The target is a flavin reductase like domain-containing protein from Hyphomonadaceae.

Target sequence: MNIEKSNQSGFDSRAYRDALGCFGTGVCLVAADDANGKPRAITVNSFSSVSLHPPIILWSIDSQSDRYNLFTESELFSVNVLPASDAEVSTHFARYVEAELKGEQLARDSNGVPVYTGALAQFVCRTSWRQKAGDHVVIFGDVIGFNSRDGDALGFFRGNYTSHSIPDLK

Starting nanobody, numbered sequentially along the chain: QVQLVESGGGLVQAGGSLRLSCAASGFTFSETGMAWYRQAPGKEREWVAAISYSGSTIKYADSVKGRFTISRDNAKNTVYLQMNSLKPEDTAVYYCYVTLSGRYWGQGTQVTVSA

Predicted starting complex, target first:
């Protein structure tokens, strides 16, 4: 018996999650240094662009996440779009609390923000503001630098990894 | 047009010091973080140090902590790298670096540390 359910909708939770899964997404790592200067990351699929002028993005983190304080207290962070080949990287940073970017995975932008070297795109952000939204906090970032490269993207669809291939346009 | 021009490299004996400068133009320097990378012969470029736009966040690679100091002068649009207690393994081309709408590199300045 669950007396303190957070679900106010009365929805069947499985059916709701299944419906949400019909919206295919990319997969990203969000990275920042922890209090000890270790470059930590978390896997998300909640990334969205918000504004072009000025350049603003968002993502959201579960209020119960073991990395909640890290990312809700960081002034600078990066969003790193994962390539199709990185399902194992995605799983690693989704699962392991103490996961840090190491060795060949780690670079830093000109502000010293950790970035994932394997990324298709890197967005370096200053945290703008935060908004509680039910069981998550939405984190807005002002984009202060970015880059990208060609390649296929890692996708997430109906609870499974997939890929987004560059379309055959001709 | 983003321009980054490094200077201050040269030949120095181990234990010595050098100060690198990077003059920047073509962007709003006071709103932009600046970094140094280096590339030794036959190796990939490696990050050395970074300083945020305000100077409030400063980071160093472990191999240079305690020996190198990054600083900036927003009035002169210049970032500096003070390199002390130099070792032969610090021999590299040093690049000024900025991330904006892409990655921008200076032409580099050679630092050679003799044993």
């Amino acid at each position: 018996m669950n007396i303190e359910k957070s679900n106010q909708s009365g929805f069947d939770s499985r059916a709701y999650r299944d419906a949400l899964g019909c919206f295919g997404t990319g997969v990203c790592l969000v990275a920042a240094d922890d209090a000890n200067g270790k470059p930590r990351a978390i896997t998300v699929n909640s990334f969205s662009s918000v504004s072009l002028h000025p350049p603003i993005i968002l993502w959201s983190i579960d209020s119960q996440s073991d990395r909640y304080n890290l990312f809700t207290e960081s002034e600078l962070f990066s969003v790193n779009v994962l390539p199709a080949s990185d399902a194992e990287v995605s799983t690693h940073f989704a699962r392991y609390v103490e996961a840090e970017l190491k060795g060949e995975q780690l670079a830093r932008d000109s502000n010293g923000v950790p970035v994932y070297t394997g990324a298709l795109a890197q967005f370096v952000c200053r945290t703008s503001w935060r908004q509680k939204a039910g069981d998550h906090v939405v984190i807005f970032g002002d984009v202060i630098g970015f880059n990208s490269r060609d390649g296929d993207a890692l996708g997430f669809f109906r609870g499974n990894y997939t890929s987004h291939s560059i379309p055959d346009l001709k | 047009q983003v321009q980054l021009v490094e200077s201050g490299g040269g030949l120095v004996q181990a234990g010595g010091s050098l100060r690198l400068s990077c003059a920047a133009s073509g962007f709003t320097f006071s709103e932009t973080g600046m970094a140094w990378y280096r590339q030794a012969p036959g190796k990939e470029r490696e990050w050395v140090a970074a300083i945020s736009y305000s100077g409030s966040t400063i980071k160093y690679a472990d191999s240079v902590k305690g020996r190198f100091t990054i600083s900036r002068d927003n009035a002169k649009n210049t970032v500096y790298l003070q390199m002390n207690s130099l070792k032969p393994e610090d021999t590299a081309v040093y690049y000024c670096y900025v991330t904006l709408s892409g990655r921008y590199w200076g032409q580099g300045t050679q630092v050679t540390v003799s044993a």

Every structure and every effect on binding described here is a computed prediction, not a measurement.

What happens with Tyr53→His in the binder's CDR2, where the tyrosine rests against the target's Arg126? The mutation is predicted to be helpful, and this mutant becomes the baseline, the design on which further mutations are made. His53 forms a hydrogen bond with Arg126, probably because an unprotonated ring nitrogen makes a good acceptor for arginine. Elsewhere, binder Lys59 settles against target Gly112, and binder Thr99 gains a hydrogen bond to the backbone of target Ser110.

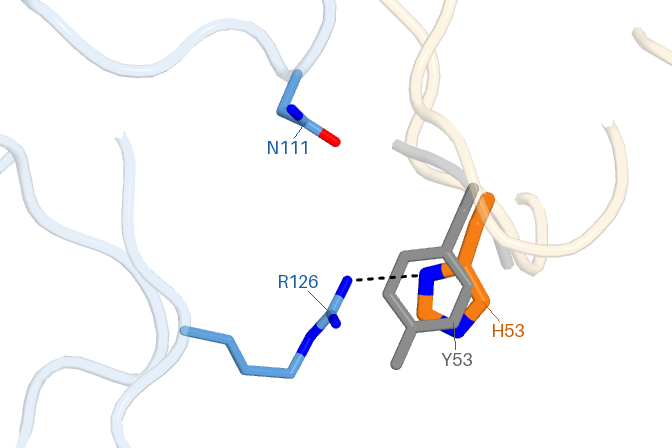
Tyr53→His, with the old side chain in gray, the new one in orange and the target's Asn111 and Arg126 in blue. Throughout, dashed lines are the polar contacts of just the one model drawn; some don't hold up in repeat predictions, and the text doesn't count them.

Binder Ser52, also in CDR2, has no lasting contact with the target, so what should we expect of Ser52→Val? It comes out far ahead in the prediction and joins the baseline. Val52 only grazes the target's Leu76 and Asn111, while binder Ala50 now meets Asn111 and binder Thr99 meets target Asp109. The branched valine may steady the loop, since its own contacts hardly explain so large a gain.

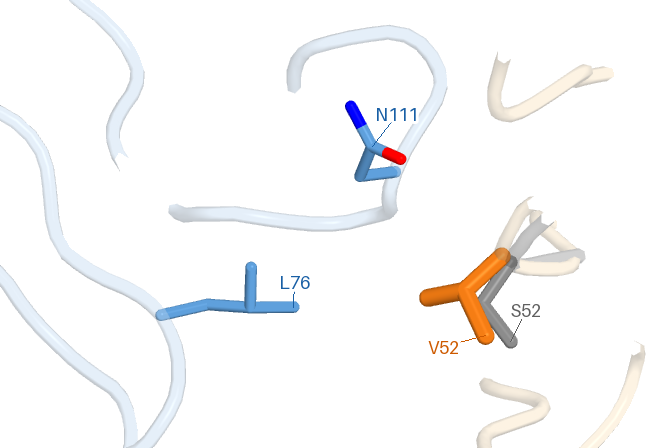
Ser52→Val beside the target's Leu76 and Asn111.

How about Thr57→Ser, at a CDR2 position that just brushes the target's Glu75? This one is predicted to be harmless but no improvement, so the baseline keeps threonine. Ser57 finds no stable partner, and binder Lys59 loses its hydrogen bond to the backbone of target Gly112. Neither lost contact appears to count for much.

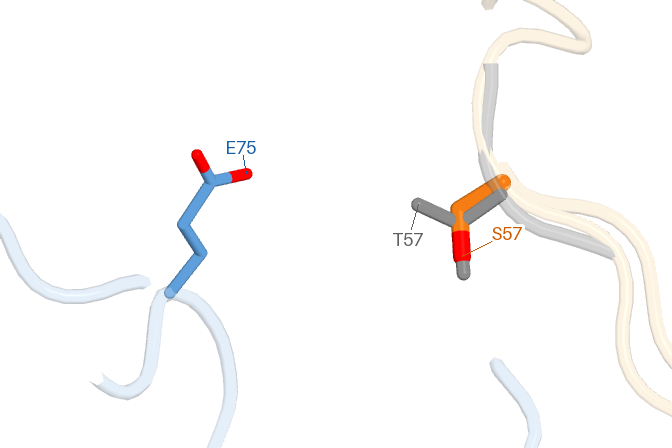
Thr57→Ser near the target's Glu75.

What if His53→Ser is paired with Tyr97→Asn, when the histidine bonds to target Arg126 and the CDR3 tyrosine lies against target Asp109 and Ser110? The pair comes out far behind in the prediction and is dropped. Ser53 holds no lasting contact, and Asn97 scarcely reaches Ser110. Binder Val52 replaces Ala50 against target Asn111, and hydrogen bonds vanish from binder Thr99 to the Ser110 backbone and from binder Arg103 to target Gln122. The shorter side chains probably leave gaps, though the blame cannot be divided between them.

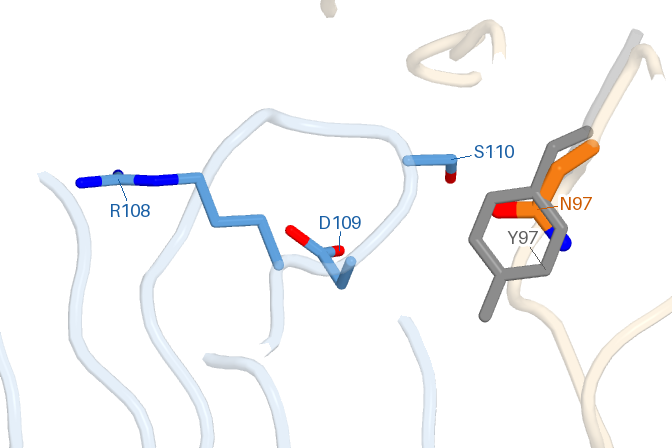
Tyr97→Asn with the target's Arg108, Asp109 and Ser110.

In CDR3, Ser101 sits against the target's Phe146; does Ser101→Asn make a difference? The mutant comes out about level in the prediction, and serine stays. Asn101 still touches Phe146, while binder Thr99 gains hydrogen bonds to target Asp109 and Ser110 and loses touch with target Gly145. Either small polar residue seems to serve here.

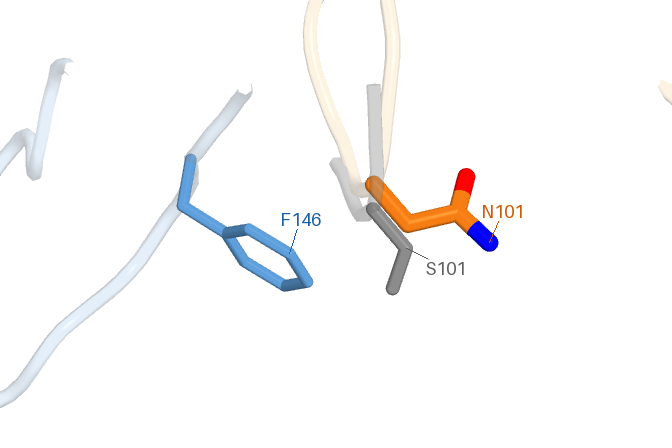
Ser101→Asn next to the target's Phe146.

Lys59 in the binder's CDR2 forms a salt bridge with target Asp33, lies near the similarly charged target Arg108, and both touches target Gly112 and bonds to its backbone. What does Lys59→Asp do? It is predicted to be very harmful, so lysine remains. The nanobody can no longer be placed reliably on the target, leaving no new contacts to read. Aspartate likely repels Asp33 and is too short to replace the lysine's contacts, which would outweigh any attraction to Arg108.

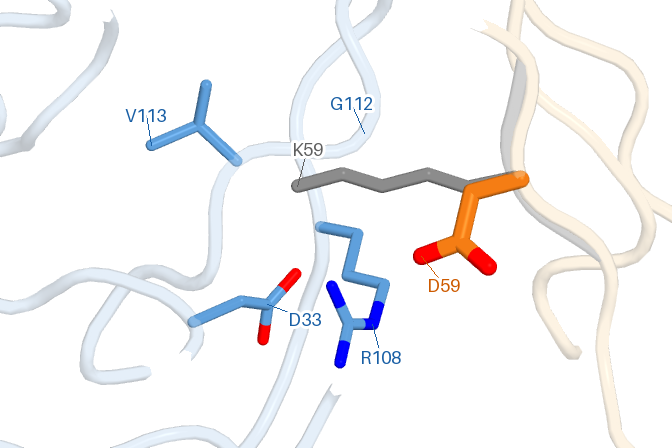
Lys59→Asp laid onto the baseline's pose, with the target's Asp33, Arg108, Gly112 and Val113.

How does the binder fare with Ala35→His in CDR1 and Gly102→Val in CDR3, where the alanine touches target Ser110 and the glycine pairs backbone to backbone with target Phe146? The prediction puts this mutant far behind, and neither mutation is kept. No dependable binding arrangement emerges. Added bulk could crowd either site, but the pair alone cannot tell us which.

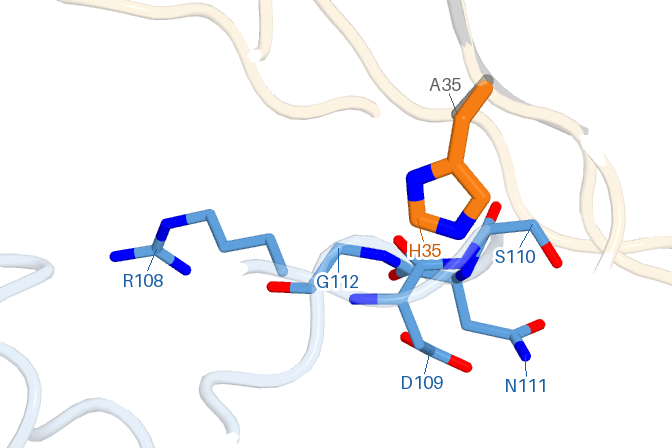
Ala35→His from the double mutant, laid onto the baseline's pose beside target residues Arg108 to Gly112.

And Ala35→His by itself, replacing only the methyl group that meets target Ser110? It too is predicted to be very harmful and is set aside. The binder's placement is again uncertain, probably because the ring has no room against this target loop. Histidine is thus enough to cause a loss like the previous one, which leaves the effect of Gly102→Val unknown.

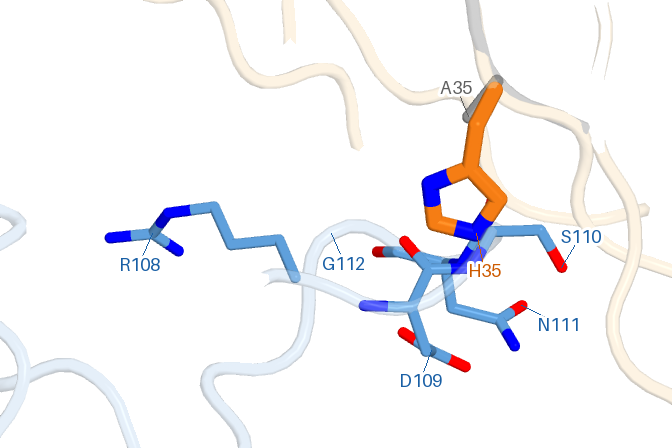
Ala35→His alone, laid onto the baseline's pose beside target residues Arg108 to Gly112.

In CDR3, Thr99 touches target Asp109 and Gly145 and hydrogen-bonds with target Ser110, while Arg103 bonds to target Gln122 and Asn147. What follows from Thr99→Met together with Arg103→Glu? The combination comes out ahead in the prediction and becomes the baseline. Met99 stretches across the target's Asp109, Gly145, Phe146 and Asn147, and its backbone still bonds to Ser110, although the threonine's side-chain bond is gone. Glu103 rests on Asn147 without the arginine's hydrogen bonds. Binder Val52 also closes on target Asn111, and binder Val98 on Ser110. Broader packing by the flexible methionine may repay the lost bonds, but neither mutation can be credited separately.

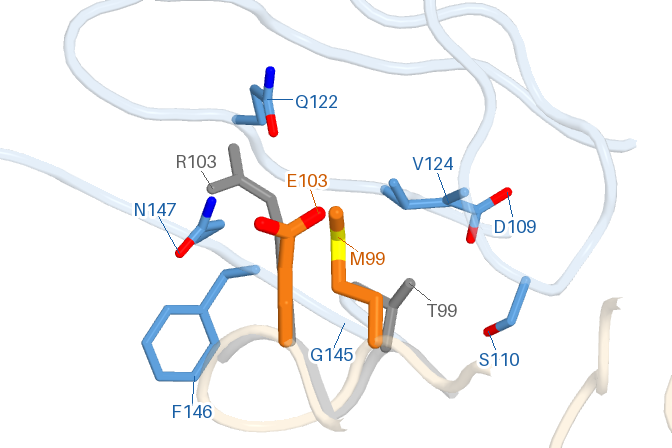
Thr99→Met and Arg103→Glu among the target's Asp109, Ser110, Gln122, Val124 and Gly145 to Asn147.

What comes of Ala35→Gly, which removes the binder's methyl group from beside target Ser110? The change is predicted to be harmless, with no real gain, and alanine is retained. Gly35 makes only faint contact with Ser110. This suggests that being small matters more here than the methyl's packing does.

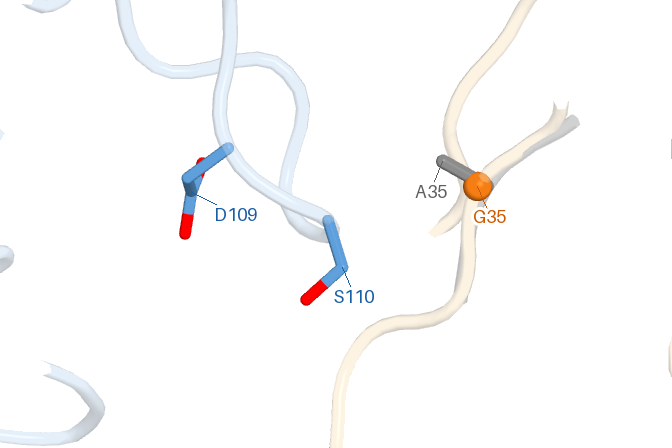
Ala35→Gly beside the target's Asp109 and Ser110.

What about Ala35→Pro, at that same contact with target Ser110? It comes out far behind in the prediction, leaving the baseline unchanged. There is no trustworthy bound structure to inspect. Proline is bulkier than alanine and lacks a backbone NH, so it may crowd the target loop or distort the binder's own strand.

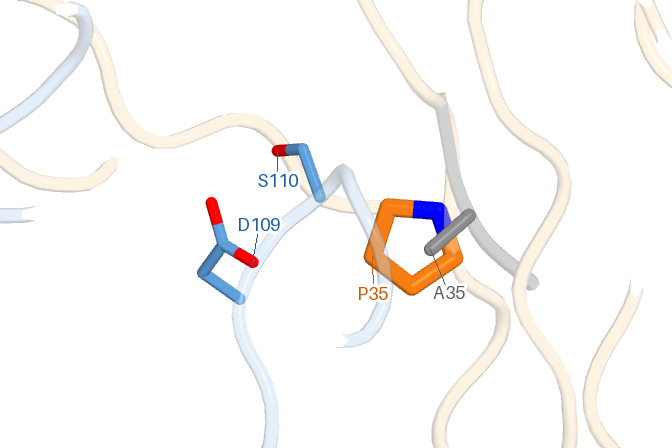
Ala35→Pro beside the target's Asp109 and Ser110.

Binder Gly102 shares a main-chain hydrogen bond with the target's Phe146; how does Gly102→Glu turn out? The mutant falls behind in the prediction, so glycine is kept. That bond disappears, and Glu102 only brushes the target's Phe146 and Asn147. Binder Met99 also parts from target Gly145, and binder Glu103 from Asn147. Pairing with this target strand may require a backbone shape that glycine adopts more easily.

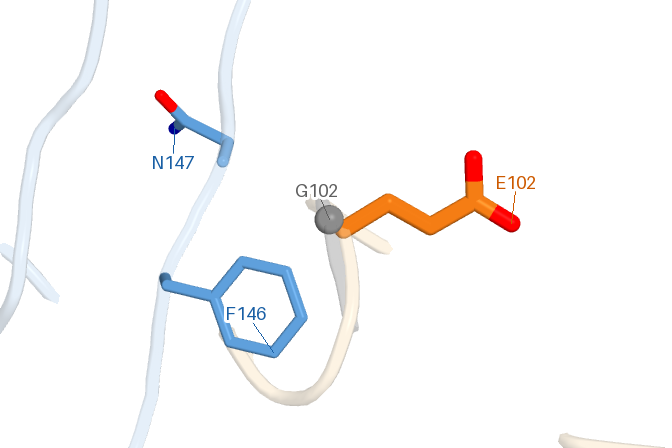
Gly102→Glu near the target's Phe146 and Asn147.

Val98 in CDR3 leans on the target's Ser110, so where does Val98→Tyr land? It is predicted to be harmful, and valine stays. Despite its size, Tyr98 only skims Ser110. The aromatic ring presumably fits this spot less well than a compact, branched side chain.

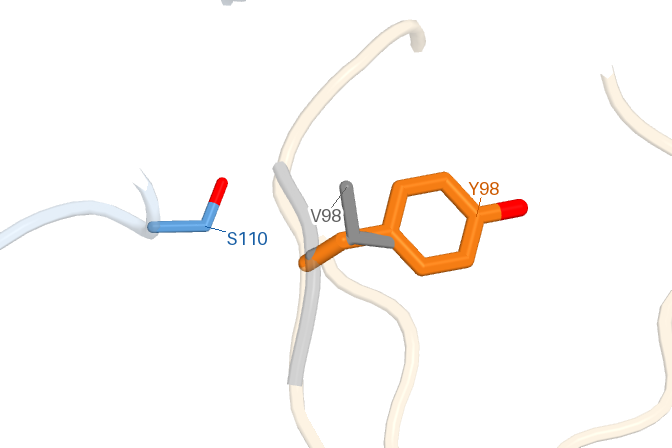
Val98→Tyr with the target's Ser110.

What is the effect of Gly33→Leu in CDR1 with Leu100→Lys in CDR3, where the glycine's backbone bonds to target Ser110 and the leucine's to the backbone of target Phe146? Together they are predicted to be very harmful, and both are discarded. The modelled complex is too uncertain to yield contacts. Leucine at position 33 may crowd the target loop, or lysine may unsettle CDR3, but the two effects cannot be separated.

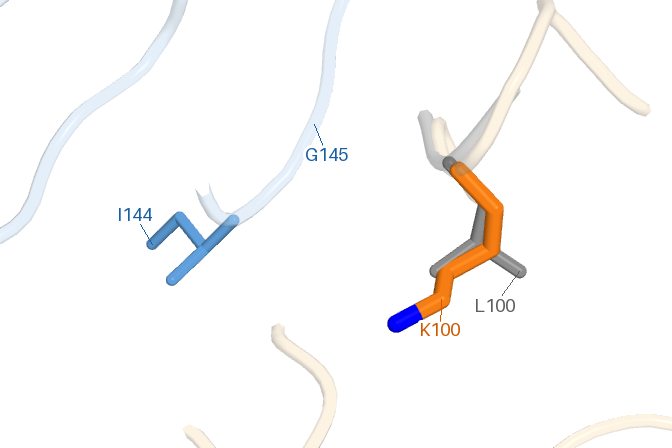
Leu100→Lys from the double mutant, laid onto the baseline's pose beside the target's Ile144 and Gly145.

How does Ala35→Ile do, putting a branched hydrocarbon where the binder's methyl meets target Ser110? In the prediction it comes out far behind, and alanine stays. The nanobody finds no reliable position on the target. Histidine, proline and isoleucine differ in chemistry but are all larger than alanine, while glycine is tolerated, so lack of space is the likeliest explanation.

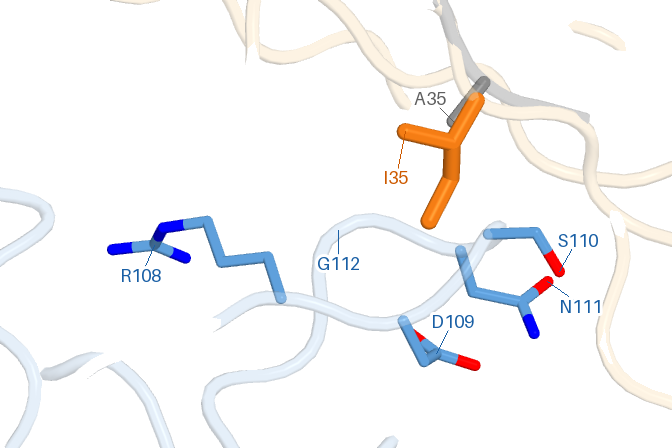
Ala35→Ile laid onto the baseline's pose beside target residues Arg108 to Gly112.

Which design, then, is best overall? It is the baseline carrying Ser52→Val, Tyr53→His, Thr99→Met and Arg103→Glu, which comes out far ahead of the starting nanobody in the prediction and has a confidently modelled interface.

Final sequence: QVQLVESGGGLVQAGGSLRLSCAASGFTFSETGMAWYRQAPGKEREWVAAIVHSGSTIKYADSVKGRFTISRDNAKNTVYLQMNSLKPEDTAVYYCYVMLSGEYWGQGTQVTVSA

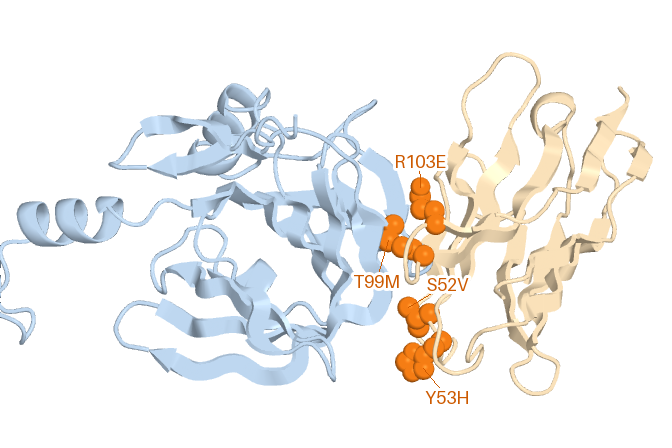
The final complex, with the target in pale blue, the binder in pale orange and the side chains that differ from the start as orange spheres.

So what does this target want from a binder? The predictions favor a close fit around its Arg108 to Gly112 stretch, together with backbone pairing along its strand at Phe146. Binder Gly33, Met34 and Met99 hold target Ser110 through their backbones, while Ala35, Tyr97 and Val98 pack around it and the framework's Tyr37 and Trp47 engage target Arg108. Binder Leu100 and Gly102 supply the pairing with Phe146.

Among the binder's side chains, the predictions favor alanine or glycine at 35, lysine at 59 facing target Asp33, valine at 52 and 98, and glycine at 102. Histidine is preferred to tyrosine at 53, although its bond to target Arg126 is not among the final contacts. Methionine at 99 and glutamate at 103 are supported only as a pair, and positions 57 and 101 tolerate modest polar swaps. The predictions count against anything larger than alanine at 35, aspartate at 59, tyrosine at 98 and glutamate at 102, as well as shortening His53 and Tyr97 together or combining Gly33→Leu with Leu100→Lys.